# A nanobody against the strands of a GHKL domain

An aspartate stands out on the strands that form this binding site, its carboxylate within reach of serines from two different loops of the starting nanobody. The target is a GHKL domain-containing protein from Bacteroidota. All structures and outcomes here are model predictions, and experiments might show otherwise.

Target sequence: MEMLHLKSQVNPHFFFNTLNNLYGLVEKDPKEAQSLILKLSDLMRYSIYEGQNEWVSLESEIDYLRNFVELHKNRYHKKVDVKFDTTINAEGYRIMPLLLILLVENAFKHGVEKLRDNAFVKMELIADDGHISFSIINNYDKEEEETNEPGGIGISNLKRRLEIGYKKKHDLHISKDDETFTAQLTLHKV

Starting nanobody: QVQLAESGGGLVQPGGSLRLSCSASGGILSVYVMGWYRQAPGKQRELVASIKMIFEGKTNYADSVKGRFTISRDNVEKRVYLEMNNLKPEDTAVYYCNAKTSKDEYWGQGTQVTVSS

The predicted pose of the binder on its target:
């Protein structure tokens, strides 16, 4: 594990914009601002400490994703429709930390941030029979796409991490139509 | 490894209906799309209908069957169905269940559908 991966786990642009949004929110809705400050603190703690572990609980990774999504929704002046459903059939699932976030960041960066309105992200996580399946779909602006590169830099980073931590024990399917981008990652029992 | 089993084929008169069923087992969480293909004697295997296995289950149909055939899934029974209505002689073929993962493609053994008066 390279120490430089800590840099990709913490996005300074996201944190600065989140802090600016919190500053404005303190006057408008102080209770919500307090809640979001705690969520940002938990997100930072997870990225710095839990992100260095080889494995974390699936529940912790899901909590991280939910906190990230909530902070991201507060960052925008536009409405973003985000849905995240989870179905976990047992306790004790383990996952490589900060893996699923690469797909979530991709959806916001290439979809939500480039759309003027009607942005959506749908996420579904299913853990059953020792396997974890994470699916994400987002709309995007077809006119904003210069190249048809599948996944970009974030997806390439995800593929490298999968070859390290889930060699021969994963499936990643990525597809794109005129309106949406879809990714499905299945992690097999390690 | 995904295992597929078809049922529901048979002989039917023109204008009739049939329902094909495909049960799936094994590594089904890795399957992103399932569907039905058909192959008539002397012809290449062709897509009939497909359904995504995530979210709402977006469907896709061959033009020749739109409005007559409906693909659906049942997550409780772990099955995929093809409802075939207003059947025509040209629908006669062996129908195969298909499932795809990112690296592999799986096929059932096929079930014969014959539309004849």
């Amino acid at each position: 594990m390279e120490m430089l991966h800590l840099k990709s786990q913490v996005n300074p642009h996201f944190f600065f914009n989140t802090l600016n949004n919190l500053y404005g929110l303190v006057e408008k809705d102080p209770k919500e601002a307090q809640s979001l400050i705690l969520k940002l603190s938990d997100l930072m703690r997870y990225s710095i400490y839990e992100g260095q572990n080889e494995w974390v609980s699936l529940e912790s990774e899901i909590d991280y994703l939910r906190n990230f999504v909530e902070l991201h929704k507060n960052r925008y002046h536009k409405k973003v429709d985000v849905k995240f459903d989870t179905t976990i059939n047992a306790e004790g699932y383990r996952i490589m930390p900060l893996l699923l976030i690469l797909l979530v960041e991709n959806a916001f960066k290439h979809g939500v941030e480039k759309l003027r309105d009607n942005a959506f992200v749908k996420m579904e996580l299913i853990a059953d029979d020792g396997h974890i399946s994470f699916s994400i779909i987002n709309n995007y602006d077809k006119e904003e796409e210069e190249t048809n590169e599948p996944g970009g830099i974030g997806i390439s980073n995800l593929k490298r991490r999968l070859e390290i931590g889930y060699k021969k024990k994963h499936d990643l399917h990525i597809s794109k139509d005129d309106e949406t981008f879809t990714a499905q990652l299945t992690l097999h029992k390690v | 490894q995904v295992q597929l089993a078809e049922s529901g084929g048979g002989l039917v008169q023109p204008g009739g209906s049939l329902r094909l069923s495909c049960s799936a087992s094994g590594g089904i969480l890795s399957v992103y799309v399932m569907g039905w293909y058909r192959q008539a004697p002397g012809k290449q295997r062709e897509l009939v209908a497909s359904i995504k296995m995530i979210f709402e289950g977006k469907t896709n149909y061959a033009d020749s069957v739109k409005g007559r055939f409906t693909i659906s899934r049942d997550n409780v029974e772990k099955r995929v169905y093809l409802e075939m209505n207003n059947l025509k002689p040209e629908d006669t073929a062996v129908y195969y269940c298909n499932a795809k993962t990112s690296k592999d493609e799986y096929w059932g053994q096929g079930t014969q559908v014959t539309v004849s008066s």

Numbering runs sequentially along each chain, without an antibody scheme. Residues numbered 122 and above belong to the target, and lower numbers to the nanobody.

The aspartate is Asp171, hydrogen-bonded by Ser30 of CDR1 and Ser102 of CDR3. Leu29 ties its backbone to Gln184 and Thr186, while CDR2 lays Phe55 across the strands bearing Lys122 and Ile137. Each round edits the incumbent, the best design so far.

## CDR1 and CDR2 across the strands

Round 1 makes S30Y, Y32T and I54W. Ser30 hydrogen-bonds to Asp171 and His188, Tyr32 rests against His173, and Ile54 lies over Ser135 and Gln184. Predicted binding is sharply reduced, and the starting design stays. The variant cannot be placed reliably; the two large rings may crowd the interface just as Tyr32's ring is withdrawn.

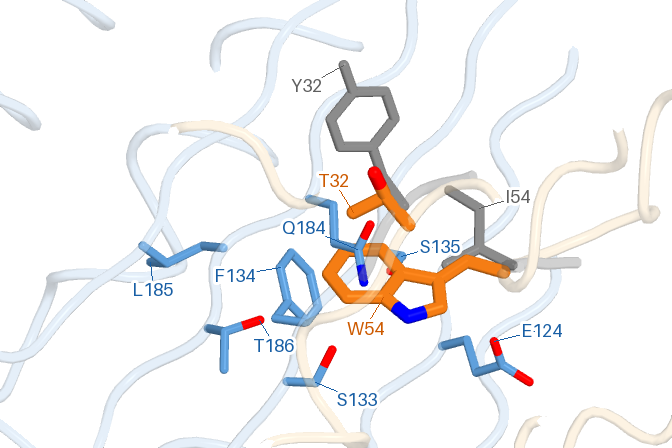
I54W and Y32T near Ser135 and Gln184, overlaid on the earlier pose, with old side chains gray, new ones orange and target residues blue. Dashes in these pictures mark polar contacts in a single prediction; only those that persist from model to model count as bonds in the text.

Round 2 pairs I54R with K58S. Ile54 offers Ser135 and Gln184 only a nonpolar surface, and Lys58 just grazes Asp177. The pair is predicted to boost binding greatly, and both edits are carried forward. Arg54 keeps the old contacts, extends to Ile126 and hydrogen-bonds to Ser133, while Ser58 stays clear of the target. Backbone bonds also appear from Val31 to Gln184 and from Ser102 to Asp171. Arginine's long stem and polar tip plausibly suit this mixed surface, though its share is not isolated.

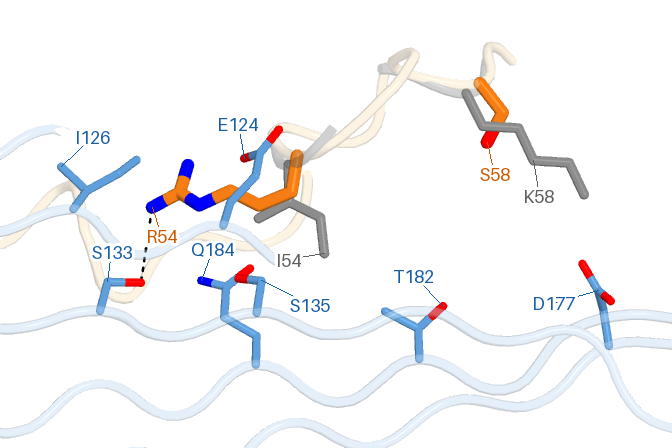
I54R and K58S with Ile126, Ser133, Ser135, Asp177 and Gln184.

Round 3 tries S30T and S102G. Ser30 now sits against Asp171 and Thr186; Ser102 bonds to Asp171 through both backbone and hydroxyl and touches His173. Predicted binding is reduced, so neither edit is kept. Thr30 adds contact with His188, but Gly102 retains only the backbone bond. Although Thr101 and Lys103 pick up bonds to Asp171, Phe55 loses a backbone bond to Glu124 and framework Lys78 loses a salt bridge to Asp128. Those distant losses may outweigh the local gains.

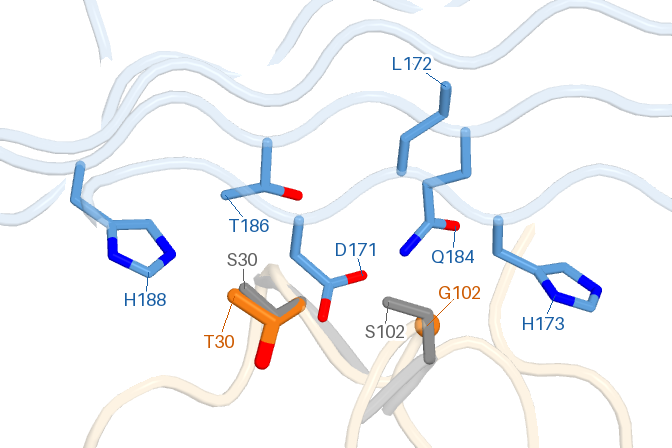
S30T and S102G with Asp171, His173, Thr186 and His188.

In round 4 the edits are S30L, R54Y and F55T. Ser30 adjoins Asp171, Arg54 bonds to Ser133, and Phe55 covers Lys122 through Glu124 and Ser135 through Ile137. Together they are predicted to diminish binding severely and are dropped. No dependable binding mode emerges. Threonine probably cannot cover what the phenyl ring did, although either other edit could contribute.

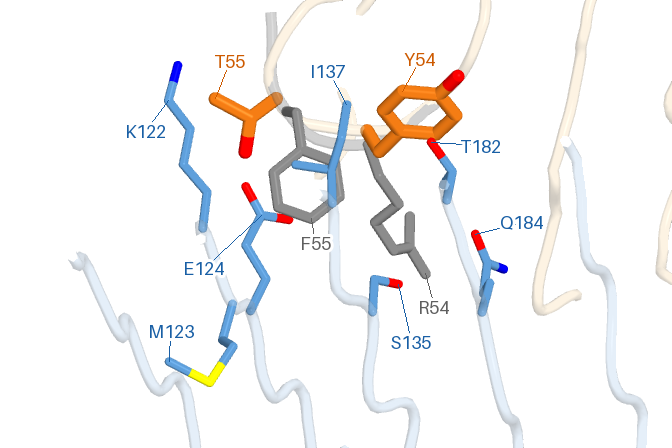
F55T and R54Y overlaid on the earlier pose, near Lys122, Glu124, Ser135 and Ile137.

Round 5 combines L29F and F55G. Leu29 nestles among Asp128, His131 and Ser133, and Phe55 supplies the broad contact just described. Predicted binding is much reduced, leaving the incumbent in place. The variant's position is uncertain, but glycine would leave Phe55's patch bare, and a rigid ring may fit poorly in leucine's place.

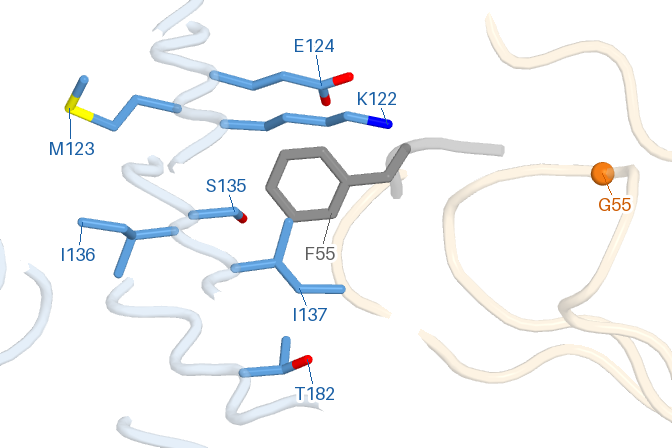
F55G overlaid on the earlier pose, with Lys122 through Glu124 and Ser135 through Ile137.

## The loops around Asp171

Round 6 brings V31I, S102G and K103N. Val31 bonds through its backbone to Gln184, Ser102 engages Asp171 and His173, and Lys103 bonds to the backbone of His170. Predicted binding is improved, and all three edits enter the incumbent. Ile31 and Gly102 preserve the backbone bonds. Asn103 still reaches His170 and also lies against Asp171, bonding to it through backbone and side chain. Elsewhere, new bonds link Leu29 to Ser133, Ser30 to Gln184 and Arg54 to Ser135. Since S102G also featured in round 3, its value may depend on its neighbors, with the asparagine amide perhaps replacing the lost hydroxyl.

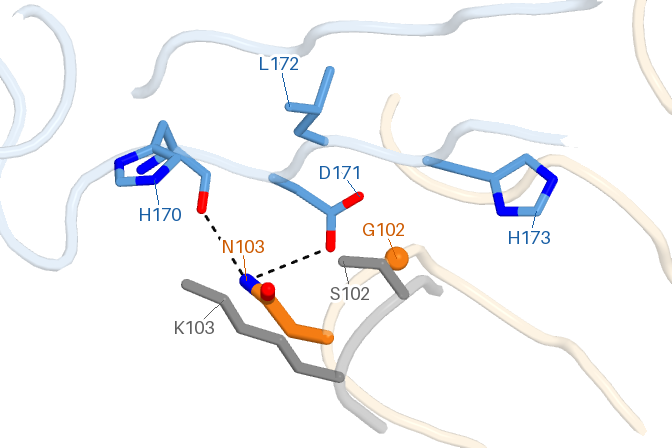
S102G and K103N with His170, Asp171, Leu172 and His173.

Round 7 introduces S30F and Y32F. Ser30 touches Asp171 and bonds through its backbone to Gln184, while Tyr32 leans on His173. The edits are predicted to diminish binding strongly and are set aside. There is no trustworthy pose to inspect. A phenyl ring crowded against a carboxylate is a likely problem, though Tyr32's hydroxyl may matter too.

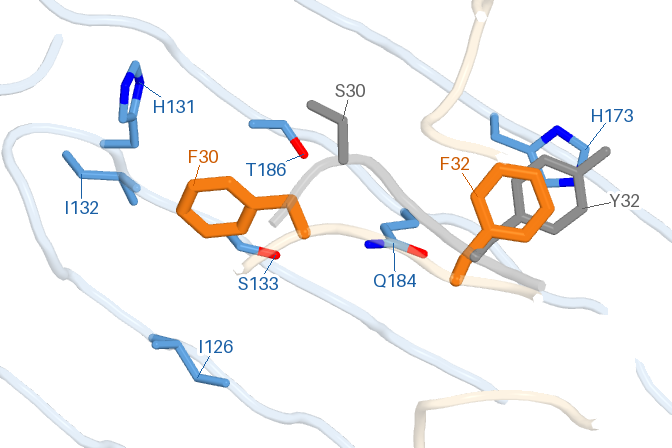
S30F and Y32F with His131, His173, Gln184 and Thr186.

Round 8 tests S30T, M34V and S58K. Of the old residues, only Ser30 makes lasting target contact, at Asp171 and Gln184. Predicted binding is essentially unchanged, and the incumbent stands. Thr30 touches Asp171 and Thr186 but lacks the Gln184 bond, and the Leu29–Ser133 and Arg54–Ser135 bonds also go. Val34 and Lys58 stay out of contact. Threonine seems small enough to fit, perhaps trading hydrogen bonding for a little packing.

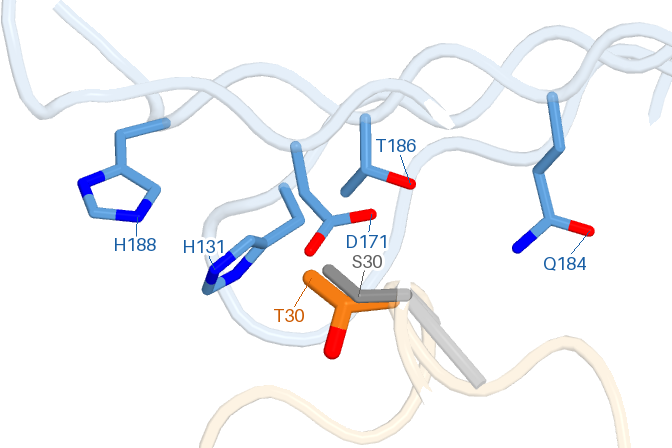
S30T with Asp171, Gln184, Thr186 and His188.

Round 9 makes S30L, Y32S and T101N. Ser30 and Thr101 both meet Asp171, the latter by a hydrogen bond, and Tyr32 contacts His173. Predicted binding is heavily reduced, and the edits are discarded. With no settled placement, the cause is a guess: leucine puts nonpolar bulk beside the charge, and serine cannot reproduce a ring's contact with histidine.

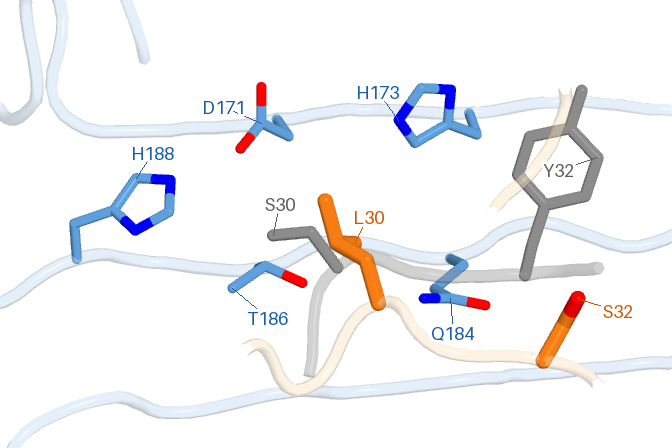
S30L and Y32S with Asp171, His173 and Thr186.

For round 10 the edits are S30K, R54S and G102Y. Ser30 and Gly102 adjoin Asp171, while Arg54 in this incumbent forms a salt bridge with Glu124 and bonds to Ser133 and Ser135. This set is predicted to diminish binding substantially and goes no further. The complex is poorly defined. Any attraction between lysine and Asp171 may be outweighed by added bulk and the loss of arginine's reach.

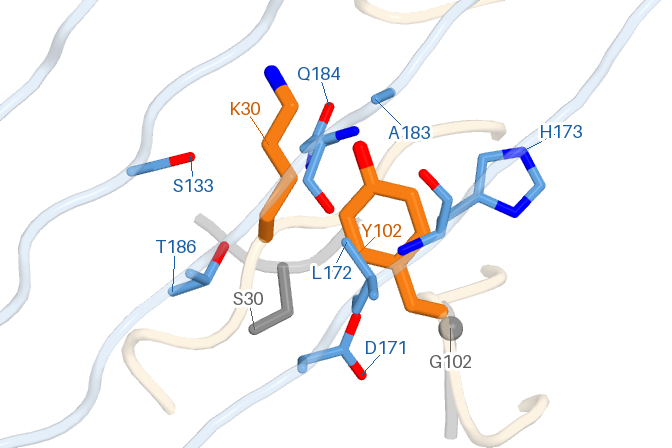
S30K and G102Y overlaid on the earlier pose, near Asp171, His173 and Gln184.

Round 11 couples E56D with T101Y. Glu56 forms a salt bridge with Lys122, and Thr101 hydrogen-bonds to Asp171. Predicted binding is greatly reduced, so the incumbent remains. Asp56 keeps the charge but loses the bridge, presumably because it is shorter. Tyr101 bonds to and rests against Asp171, and Ser30 gains bonds to Asp171 and Thr186. However, the Ile31–Gln184, Gly102–Asp171 and Asn103–His170 bonds disappear, suggesting that the ring is accommodated at its neighbors' expense.

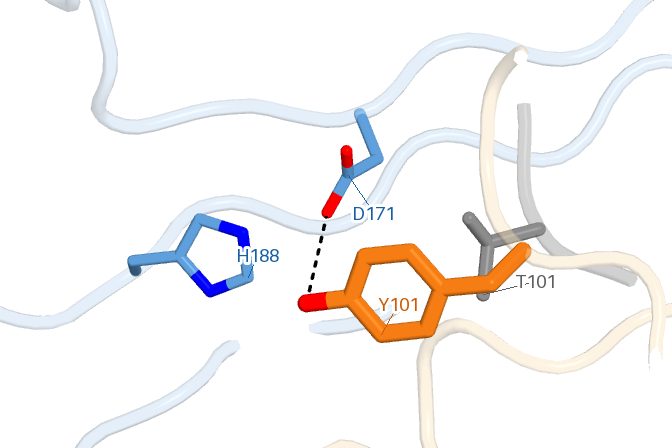
T101Y with Asp171 and His188.

## From the Ser133 strand to His170

Round 12 applies Y32F, R54I and N103K. Tyr32 contacts His173, Arg54 engages Glu124, Ser133 and Ser135, and Asn103 holds His170 and Asp171. The trio is predicted to diminish binding markedly and is not retained. No convincing arrangement is found. Two edits restore starting residues, probably giving up the polar contacts gained there, now without Ser102's hydroxyl to fall back on.

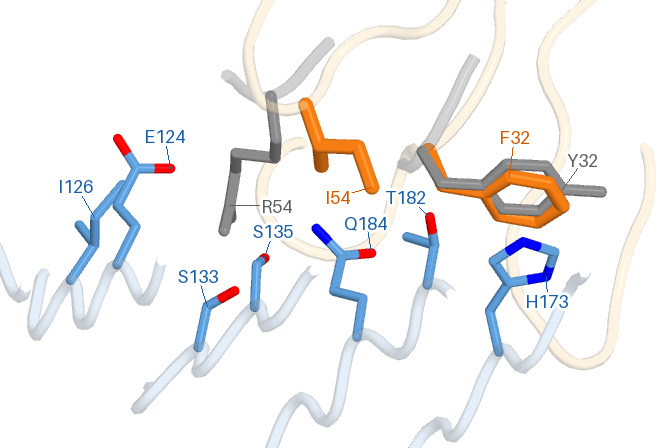
R54I and Y32F with Glu124, Ser133, Ser135 and His173.

Round 13 tries L29N, R54H and T101H. Leu29 lies against Ile126, His131 and Ser133, Arg54 spans Glu124 to Gln184, and Thr101 bonds to Asp171. Predicted binding is far reduced, and nothing carries over. The new contacts cannot be read with confidence. Asparagine likely gives up leucine's hydrophobic fit, and histidine lacks arginine's length and dependable charge.

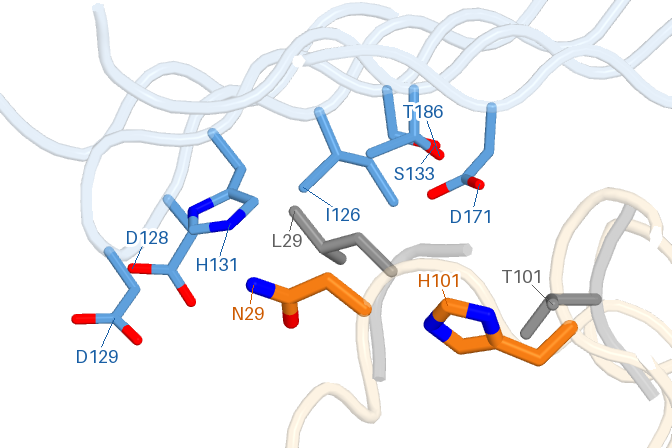
L29N and T101H with Ile126, His131, Ser133 and Asp171.

Round 14 joins S30H to N103K. Both old residues touch Asp171, with Ser30 also bonding to Gln184 and Asn103 to His170. Again the edits are predicted to diminish binding steeply, and the incumbent holds. The pose is unresolved, but offering the aspartate basic partners does not appear sufficient; size and bond geometry may count for more.

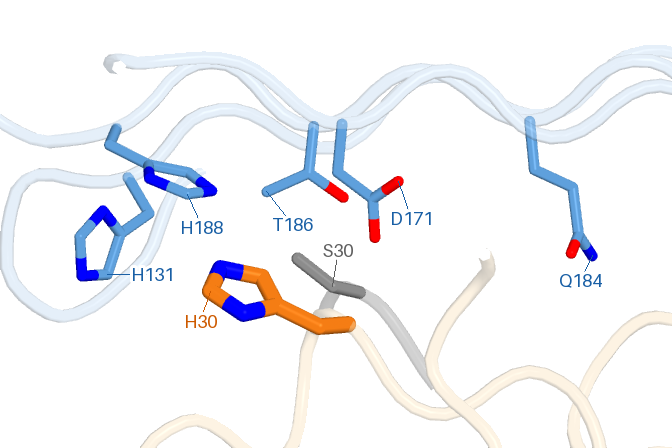
S30H with Asp171, Gln184, Thr186 and His188.

## From His131 across the three loops

Round 15 makes G27P, S30T and M34V. Gly27 and Met34 have no persistent target contact, while Ser30 meets Asp171 and Gln184. The combination is predicted to boost binding and becomes the incumbent. Pro27 now rests against His131. Thr30 and Val34 behave as in round 8, and the same bonds are lost. That comparison points to proline, which adds contact and may stiffen CDR1, although the two variants also differ at position 58.

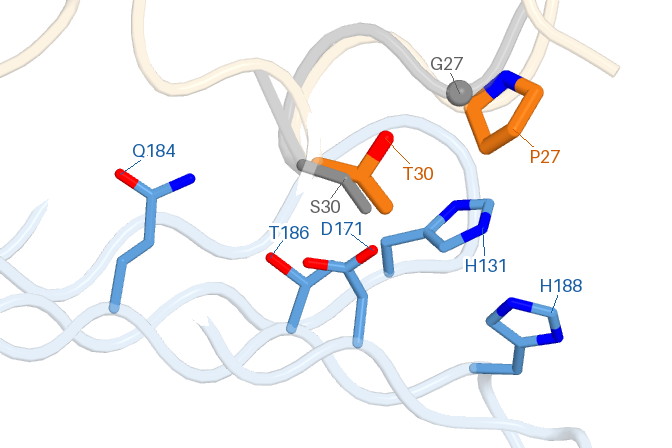
S30T and G27P with His131, Asp171 and Thr186.

Round 16 tests Y32A, E56Q and G102S. Tyr32 touches His173, Glu56 pairs with Lys122, and Gly102's backbone bonds to Asp171. Predicted binding is drastically reduced, and the edits are left behind. The variant finds no reliable seat. Removing the ring and neutralizing the salt bridge are plausible causes, while the restored serine cannot be judged separately.

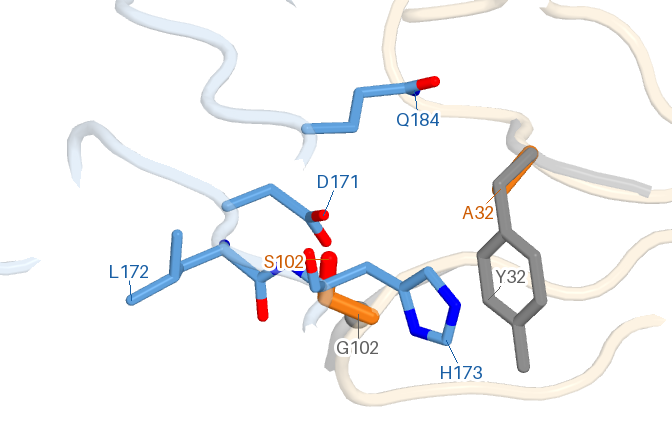
G102S and Y32A overlaid on the earlier pose, near Asp171 and His173.

Round 17 revisits Y32F, R54I and N103K on the newer incumbent. Tyr32 and Asn103 have their earlier partners, while Arg54 bonds to Ser133 and lies along Ile126, Ser135 and Gln184. Predicted binding is once more sharply reduced, and the incumbent stays. Placement is again uncertain, suggesting that the altered CDR1 cannot make up for these replacements.

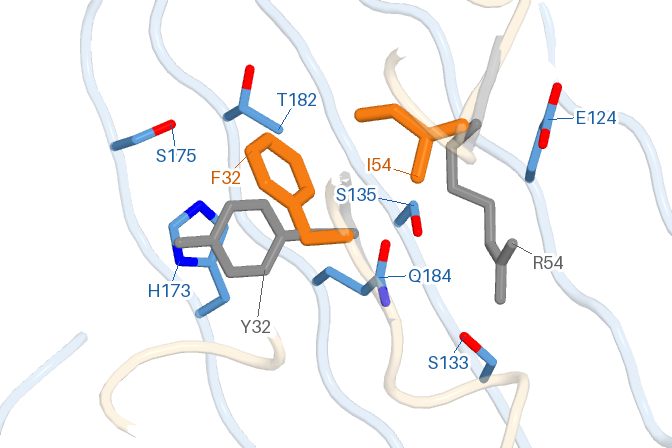
R54I and Y32F overlaid on the earlier pose, with Ser133, Ser135, His173 and Gln184.

## The whole interface

The best design comes from round 15 and carries G27P, S30T, V31I, M34V, I54R, K58S, S102G and K103N. Its predicted binding is greatly improved over the start, and its interface is confidently modelled.

Final nanobody: QVQLAESGGGLVQPGGSLRLSCSASGPILTIYVVGWYRQAPGKQRELVASIKMRFEGSTNYADSVKGRFTISRDNVEKRVYLEMNNLKPEDTAVYYCNAKTGNDEYWGQGTQVTVSS

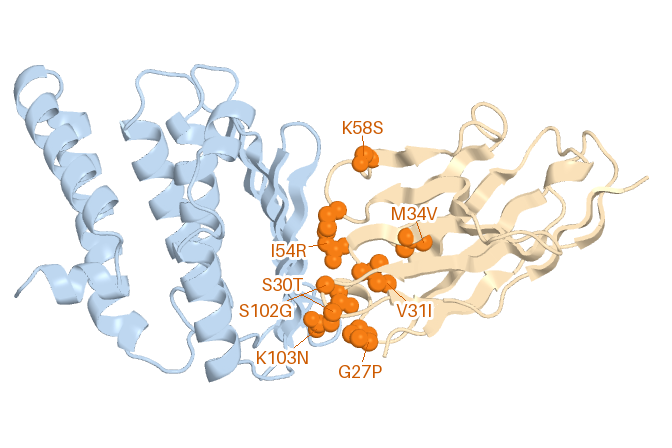
The final complex, with the target pale blue, the nanobody pale orange and changed side chains as orange spheres.

The predictions favor a compact CDR3 that surrounds Asp171 with hydrogen bonds from Thr101, Gly102 and Asn103. In CDR1 they favor Pro27 against His131, an aliphatic Leu29 beside Ile126, a small serine or threonine at 30, and Tyr32 against His173, with the backbone at 29 and 31 bonding to Gln184. In CDR2 they favor a long, hydrogen-bonding Arg54, the broad ring of Phe55, and a glutamate at 56 that reaches Lys122. Framework Lys78 adds a salt bridge to Asp128.

Because edits always came in groups, these preferences are inferences. The predictions argue against bulky side chains at 30, rings at 101 or 102, shrinking 32 or 55, replacing Arg54, and shortening or neutralizing Glu56. They favor added contact that leaves the backbone bonds to Asp171, Gln184 and Thr186 largely intact.